The target was the CDC27 family protein from Campylobacter fetus.

Target sequence: MIIKYAILLAEEFYKQNDYENAIKWAFTINSIDENEVKGWVIFAKAKYKIGKKEDALTVLNALQEKNISASIEELIEQIKKETL

Starting nanobody (VHH), numbered sequentially along the chain: QVQLVESGGGLVQAGGSLKVSCAASGRTFSVYNVAWFRQAPGKEREFVSGIDFLDGTKYADSVKGRFTISRDNTKNTVSLQMDSLKPEDTAVYYCAAALVLHPRLDIAEKYDYWGQGTQVTVSS

In silico complex, binder last:
Amino acid sequence: MIIKYAILLAEEFYKQNDYENAIKWAFTINSIDENEVKGWVIFAKAKYKIGKKEDALTVLNALQEKNISASIEELIEQIKKETL
Amino acid sequence: QVQLVESGGGLVQAGGSLKVSCAASGRTFSVYNVAWFRQAPGKEREFVSGIDFLDGTKYADSVKGRFTISRDNTKNTVSLQMDSLKPEDTAVYYCAAALVLHPRLDIAEKYDYWGQGTQVTVSS
């Protein structure tokens, strides 16, 4: 159940625009389960929101290489177009 | 495409100190976990020290208290300060980097990018 708690925290911090804490808790998700896509996605979105566009794209492109997904492709395009 | 370049290796007497550094060309370390591994002739490559992107650190038992890993994001480098050096620390030291997607610091197979290595020789 600890991973569910980390996911809820990362999501809530992101909703509250507390991107630094969202990033920390997103990393915690993947420290528990490195394959948990939600950690990667929240991490990338929060990095983008603090002005780290290239960091966000680096992470998402690597995730897409491992897991081809329409939702990840859409997120990459939104970040490239700066419409997220 | 991250290229890693180690520097700072050399010859030092036992009890001495040396600092090795790892610089990434073309990209920053801001989304990477970084580690040092070493390999002596005839031995398997072994984990020395690692640092995650939140500055969490890990050390092999054989180097705890003597080695300090640090990150300088302004210079885009990760350094390993090696104090109280022993002849058994003699090895080629490799810098390795993995995206934060692979949070385990001490598993060589999780690292995607490797430097060419820098020789550290500790004479008795």

All structures and effects on binding described here were computed, and none was measured in an experiment.

## Mutant 1: L54M, V100Q

Swapping L54M in CDR2 and V100Q in CDR3 left predicted affinity about the same. The starting design had no reliable placement on the target, and the new side chains added little: M54 found no steady partner, and Q100 only grazed target W40. The starting design remained the template, the best design so far and the basis for the next mutant.

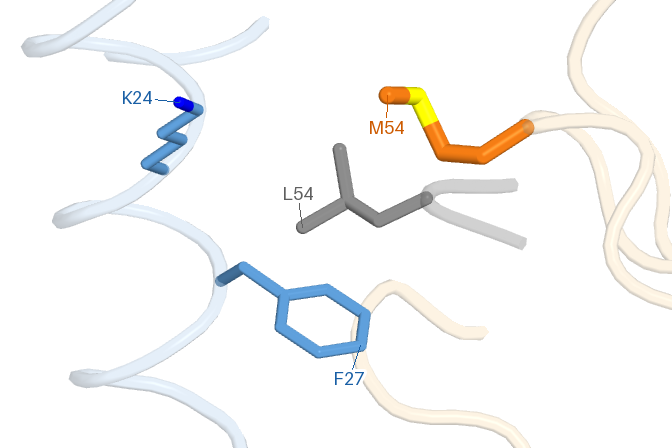
L54M near target K24 and F27, with the old side chain gray, the new one orange and target residues blue. Dashes in these pictures mark polar contacts in a single prediction; only those that persist from model to model count as bonds in the text.

## Mutant 2: Y32D, V100P

Y32D in CDR1 with V100P made a poorer predicted binder, and neither swap was kept. One exchanged an aromatic ring for a negative charge, and the other restricted the CDR3 backbone. Both template and mutant had uncertain poses, so contacts could not explain the drop.

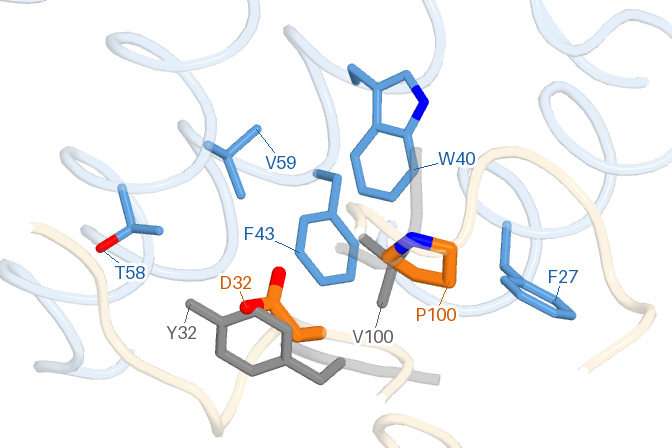
Y32D and V100P with target F27, W40, F43, T58 and V59.

## Mutant 3: F53M, V100Q

With F53M in CDR2 and V100Q, predicted affinity was higher, and this mutant became the template. The binder now took a defined pose, with M53 against target F27 and F43, while Q100 made no consistent contact. Flexible methionine may have fitted those rings better than phenylalanine did. V100Q had brought no gain alongside L54M, which pointed toward M53, although F53M was never tested alone.

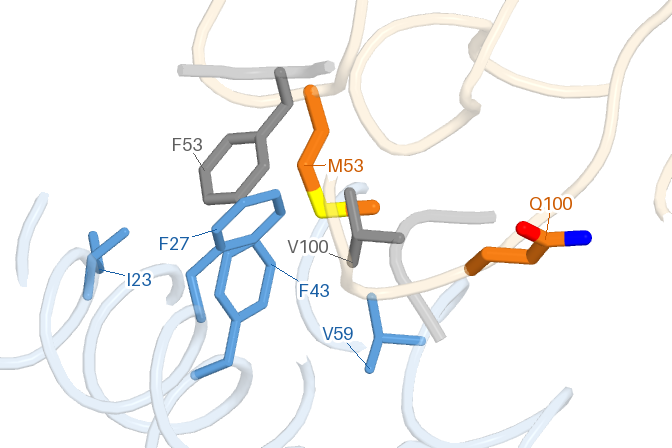
F53M and V100Q with target I23, F27, F43 and V59.

## Mutant 4: S30A, L101R

Predicted affinity was far lower after S30A in CDR1 and L101R in CDR3, so the template stood. Binder S30 had hydrogen-bonded to target D55, and L101 had rested against target N30, W40, F43 and V59. The mutant could not be placed reliably. Alanine lacks the hydroxyl for that bond, and arginine's charge probably suited the largely hydrophobic patch poorly.

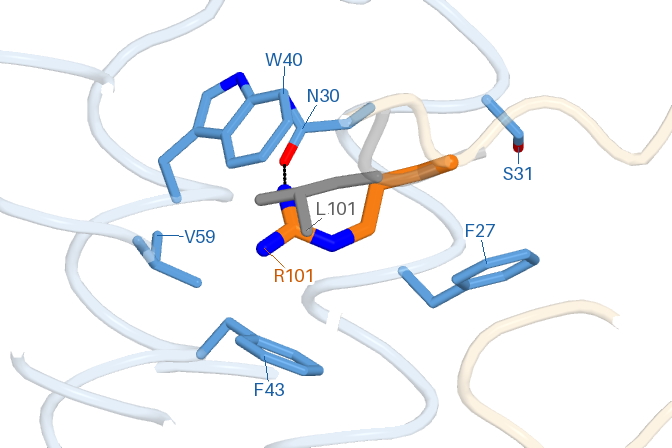
L101R with target F27, N30, S31, W40, F43 and V59.

## Mutant 5: S30I, Y32M

The CDR1 swaps S30I and Y32M gave a much poorer predicted binder and were dropped. Y32 had only brushed target T58, but isoleucine, like alanine, could not replace the hydrogen bond from S30 to target D55. The pose again became uncertain. Losing that bond may have contributed, though both mutants carried a second swap.

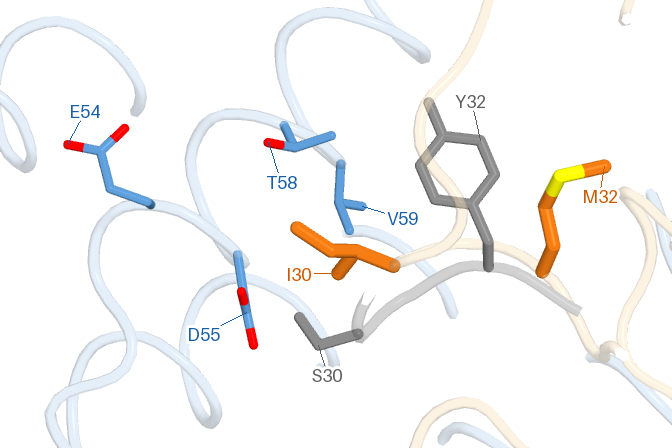
S30I and Y32M with target E54, D55, T58 and V59.

## Mutant 6: R27S, L99W

Pairing R27S in CDR1 with L99W in CDR3 made predicted affinity much lower, and the template was unchanged. Binder R27 had made only glancing contact with target E65, whereas L99 had packed against target W40, T58 and A62. No dependable pose remained, possibly because tryptophan was too bulky for the space leucine had filled.

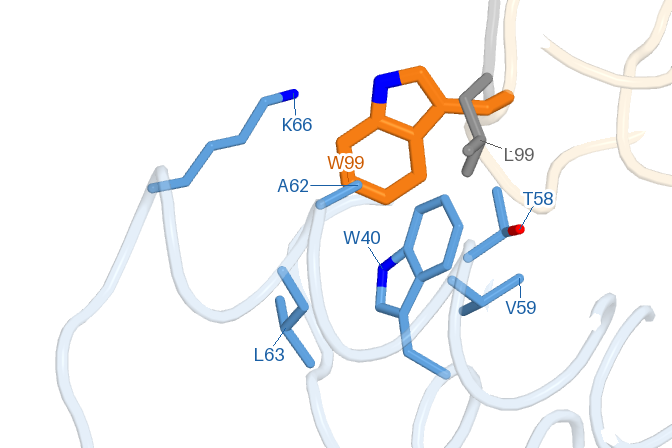
L99W with target W40, T58, V59, A62, L63 and K66.

## Mutant 7: M53W, P103T

The mutant carrying M53W and the CDR3 swap P103T was a poorer predicted binder and was set aside. W53 kept methionine's contacts with target F27 and F43 and also reached I23, while T103 lay on target F27 as proline had. Elsewhere, binder T28 gained target E54 and binder V31 gained target F43, but L99 lost target T58 and L101 lost target V59. The larger ring may have shifted the binder at the expense of CDR3 packing.

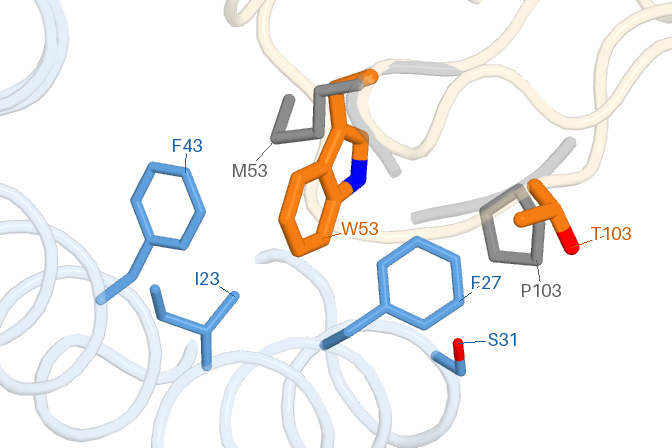
M53W and P103T with target I23, F27, S31 and F43.

## Mutant 8: T28K, V31S

T28K and V31S, both in CDR1, led to far lower predicted affinity and were not carried forward. Binder T28 had lightly touched target E54, D55 and T58, and V31 had packed against target D55, T58 and V59. The mutant had no trustworthy pose. Small, polar serine probably gave up useful packing, and any attraction between lysine and the nearby acids was not enough to rescue the pair.

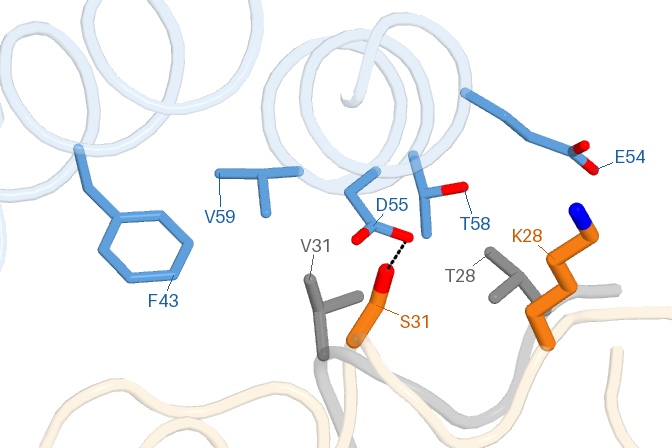
T28K and V31S with target F43, E54, D55, T58 and V59.

## Mutant 9: M53F, L54I

The reversion M53F, together with L54I, produced a much poorer predicted binder, so the template was retained. M53 had covered target F27 and F43, with L54 also on F27. With phenylalanine back, the placement was uncertain, as it had been at the start. This fitted a preference for methionine at binder position 53, though the branching of I54 could also have hurt.

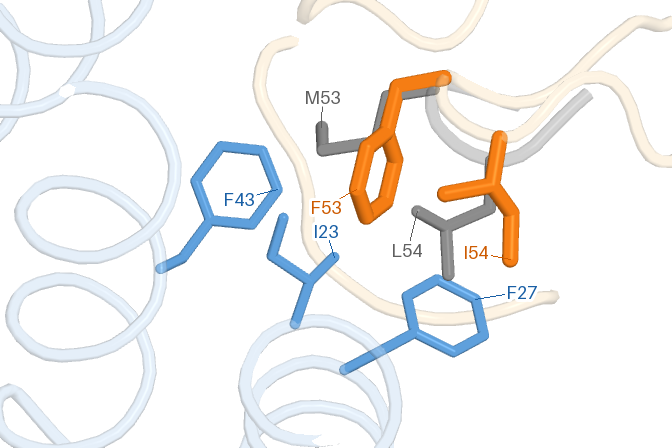
M53F and L54I with target I23, F27 and F43.

## Mutant 10: V31L, L54V

With V31L and L54V, predicted affinity was far lower, and both swaps were discarded. The template had held V31 against target D55, T58 and V59 and L54 against target F27, but the mutant settled into no clear pose. Both positions stayed hydrophobic, so side-chain length and branching seemed to matter at one or both.

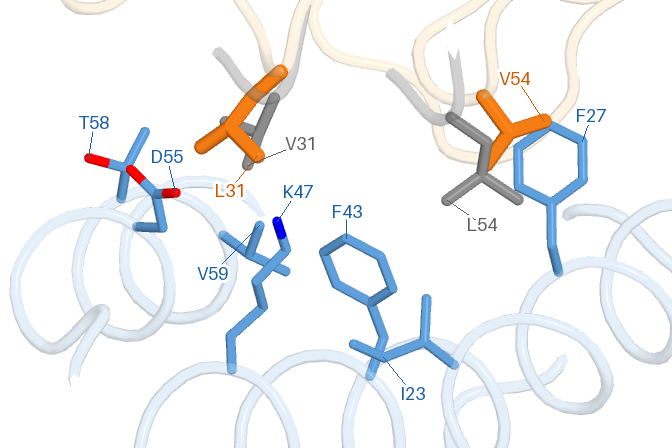
V31L and L54V with target residues including F27, F43, D55, T58 and V59.

## Mutant 11: V31I, L54M

V31I and L54M yielded a better predicted binder, which became the template. I31 packed against target D55 and T58, without valine's contact to V59, and M54 took over leucine's place on target F27. Binder T28 gained packing against target E54, while S30 lost its bond to target D55 and H102 lost contact with target S31.

The contacts alone did not explain the gain. Isoleucine kept valine's branch next to the backbone, and methionine, like leucine, has no branch there, so each position may have retained the shape it preferred.

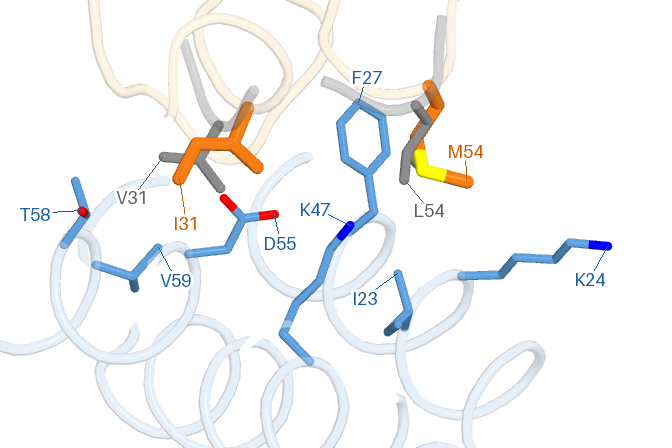
V31I and L54M with target residues including K24, F27, D55, T58 and V59.

## Mutant 12: M53W, P103L

Combining M53W with P103L left predicted affinity much lower, and neither swap was adopted. W53 lay against target I23 and F43 but gave up F27, and L103 kept neither of proline's contacts with target F27 and S31. Binder S30 regained its bond to target D55, and L101 and H102 picked up target A26 and F27, respectively. However, binder D52, L99 and L101 lost target F27, T58 and V59, respectively. Those last two losses appeared in both W53 mutants, suggesting that tryptophan disturbed how CDR3 sat.

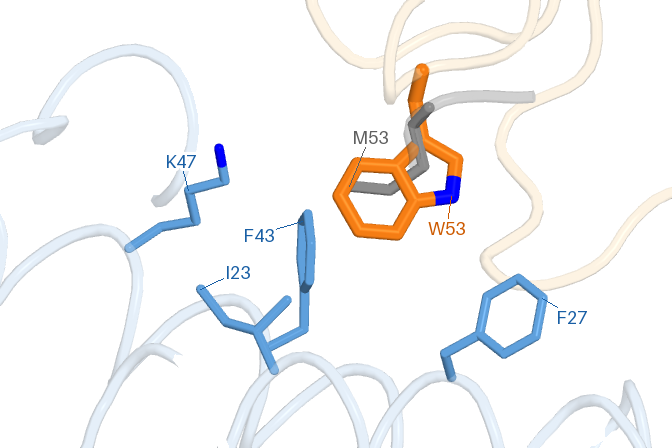
M53W with target I23, F27, F43 and K47.

## Mutant 13: S30H, P103R

Predicted affinity was higher with S30H and P103R, and both entered the template. Where S30 had only skimmed target D55, H30 packed against it and formed a hydrogen bond. R103 preserved proline's packing on target F27 and S31 and added hydrogen bonding to S31, including through the backbone. Binder T28 also gained a hydrogen bond to target T58, and H102 returned to target S31. The pair probably helped by adding polar bonds without sacrificing packing.

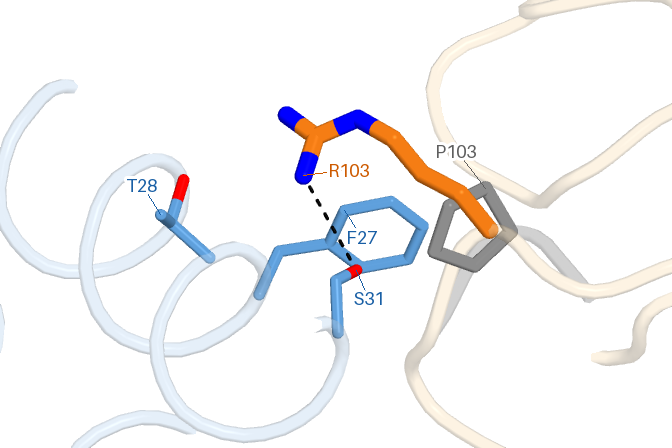
P103R with target F27, T28 and S31.

## Mutant 14: T28R, Y32L

T28R with Y32L made a far poorer predicted binder, and the template stayed. Binder T28 had nestled against target E54, D55 and T58, hydrogen-bonding to the last, while Y32 had hardly reached T58. No convincing pose survived. As with lysine earlier, a long basic side chain may not have fitted threonine's site despite the neighboring acids, though the second swap could have shared the blame.

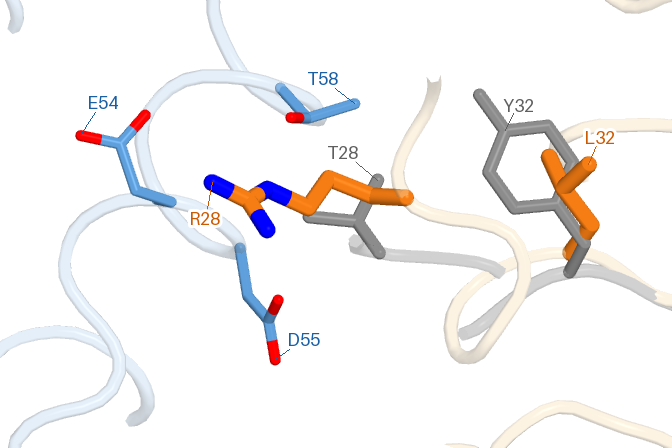
T28R and Y32L with target E54, D55 and T58.

## Mutant 15: I31Y, L101Y

After I31Y and L101Y, predicted affinity was much lower, and the mutant was dropped. I31 had sat on target D55 and T58, and L101 on target W40, F43 and V59. The binder's position became unreliable, perhaps because rigid tyrosine rings crowded sites that had accommodated smaller aliphatic side chains.

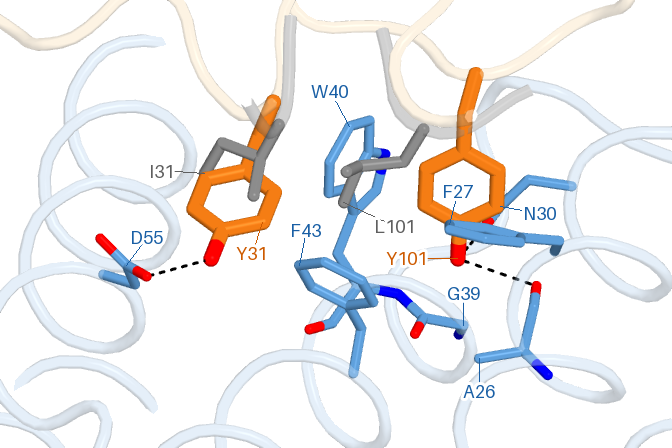
I31Y and L101Y with target residues including F27, N30, W40, F43 and D55.

## Mutant 16: R103I, R104D

The CDR3 swaps R103I and R104D gave lower predicted affinity and were not kept. R103 had packed against target F27 and S31 and hydrogen-bonded to S31, and R104 had just reached target E34. Neither replacement held a stable contact. Nearby, L99 traded target W40 and V59 for A62, L101 traded target V59 for A26, and Q100 gained target W40. Lost hydrogen bonds and a negative charge introduced near target E34 were plausible causes.

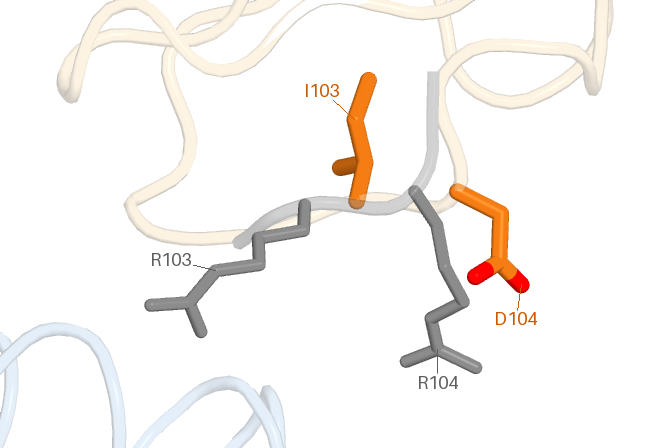
R103I and R104D, with the old binder laid onto the new pose and no target residue close enough to draw.

## Mutant 17: L99V, H102G

The mutant with L99V and H102G in CDR3 was a better predicted binder and became the template. L99 had contacted target W40, T58 and V59, whereas V99 kept only W40. H102 had packed against target N30, S31 and E34 and hydrogen-bonded to E34, whereas G102 merely grazed target F27, N30 and S31.

Their neighbors rearranged. Binder L101 left target W40, F43 and V59, Q100 gained packing on target W40 and a hydrogen bond to target N30, and Y32 settled onto target T58. A smaller side chain and glycine's flexibility may together have let the loop reseat itself.

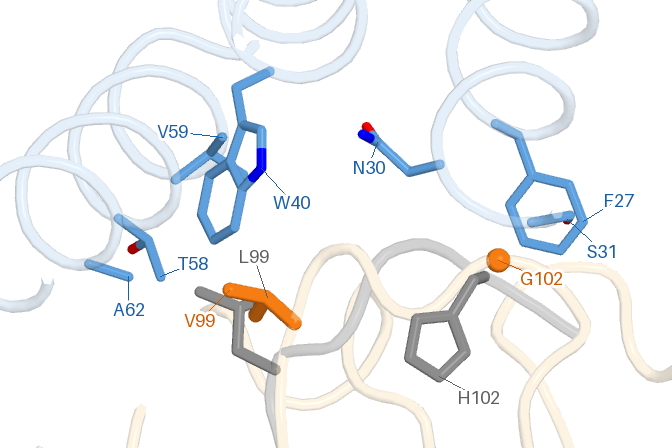
L99V and H102G with target residues including F27, N30, S31, W40, T58 and V59.

## Final design

Mutant 17 was the best overall, a far better predicted binder than the start, with a confidently modelled interface. It carried S30H, V31I, F53M, L54M, L99V, V100Q, H102G and P103R.

Final sequence: QVQLVESGGGLVQAGGSLKVSCAASGRTFHIYNVAWFRQAPGKEREFVSGIDMMDGTKYADSVKGRFTISRDNTKNTVSLQMDSLKPEDTAVYYCAAAVQLGRRLDIAEKYDYWGQGTQVTVSS

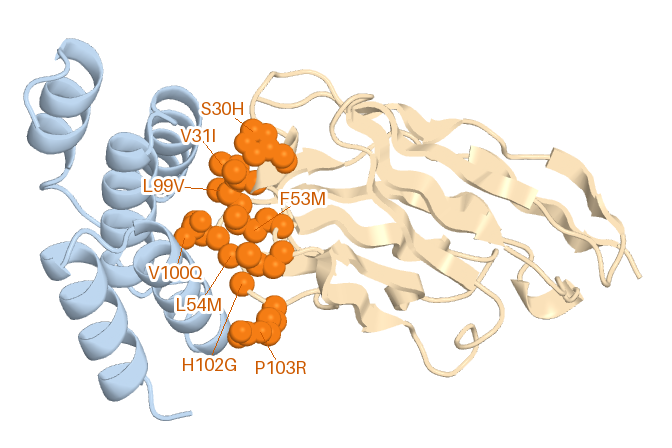
The whole final complex, with the target pale blue, the binder pale orange and side chains that differ from the start as orange spheres.

## What the predictions favored

Swaps came in pairs, so preferences at single positions were inferred. Along the target helix bearing E54, D55 and T58, the predictions favored a CDR1 with compact threonine at 28, a hydrogen-bond donor at 30 and a beta-branched hydrophobic residue at 31. Binder Y32 added packing, and R27 formed a salt bridge with target E54. Against the aromatic patch of target F27 and F43, they favored flexible hydrophobic residues in CDR2, with methionine at 53 and 54.

In CDR3, the favored combination placed modestly sized V99 on target W40 and Q100 across target N30, W40, F43 and V59, with glycine at 102. Basic residues completed the interface: binder R103 hydrogen-bonded to target S31, and R104 and K110 formed salt bridges with target E34. Binder D112 likewise paired with target K66.

The swaps to avoid, judging by lower predicted affinity, were aromatic rings at binder positions 31, 53, 99 and 101, long basic side chains at 28 and 101, nonpolar residues at 30, beta-branching at 54, and replacing the arginine pair at 103 and 104 with a hydrophobic residue and an acid.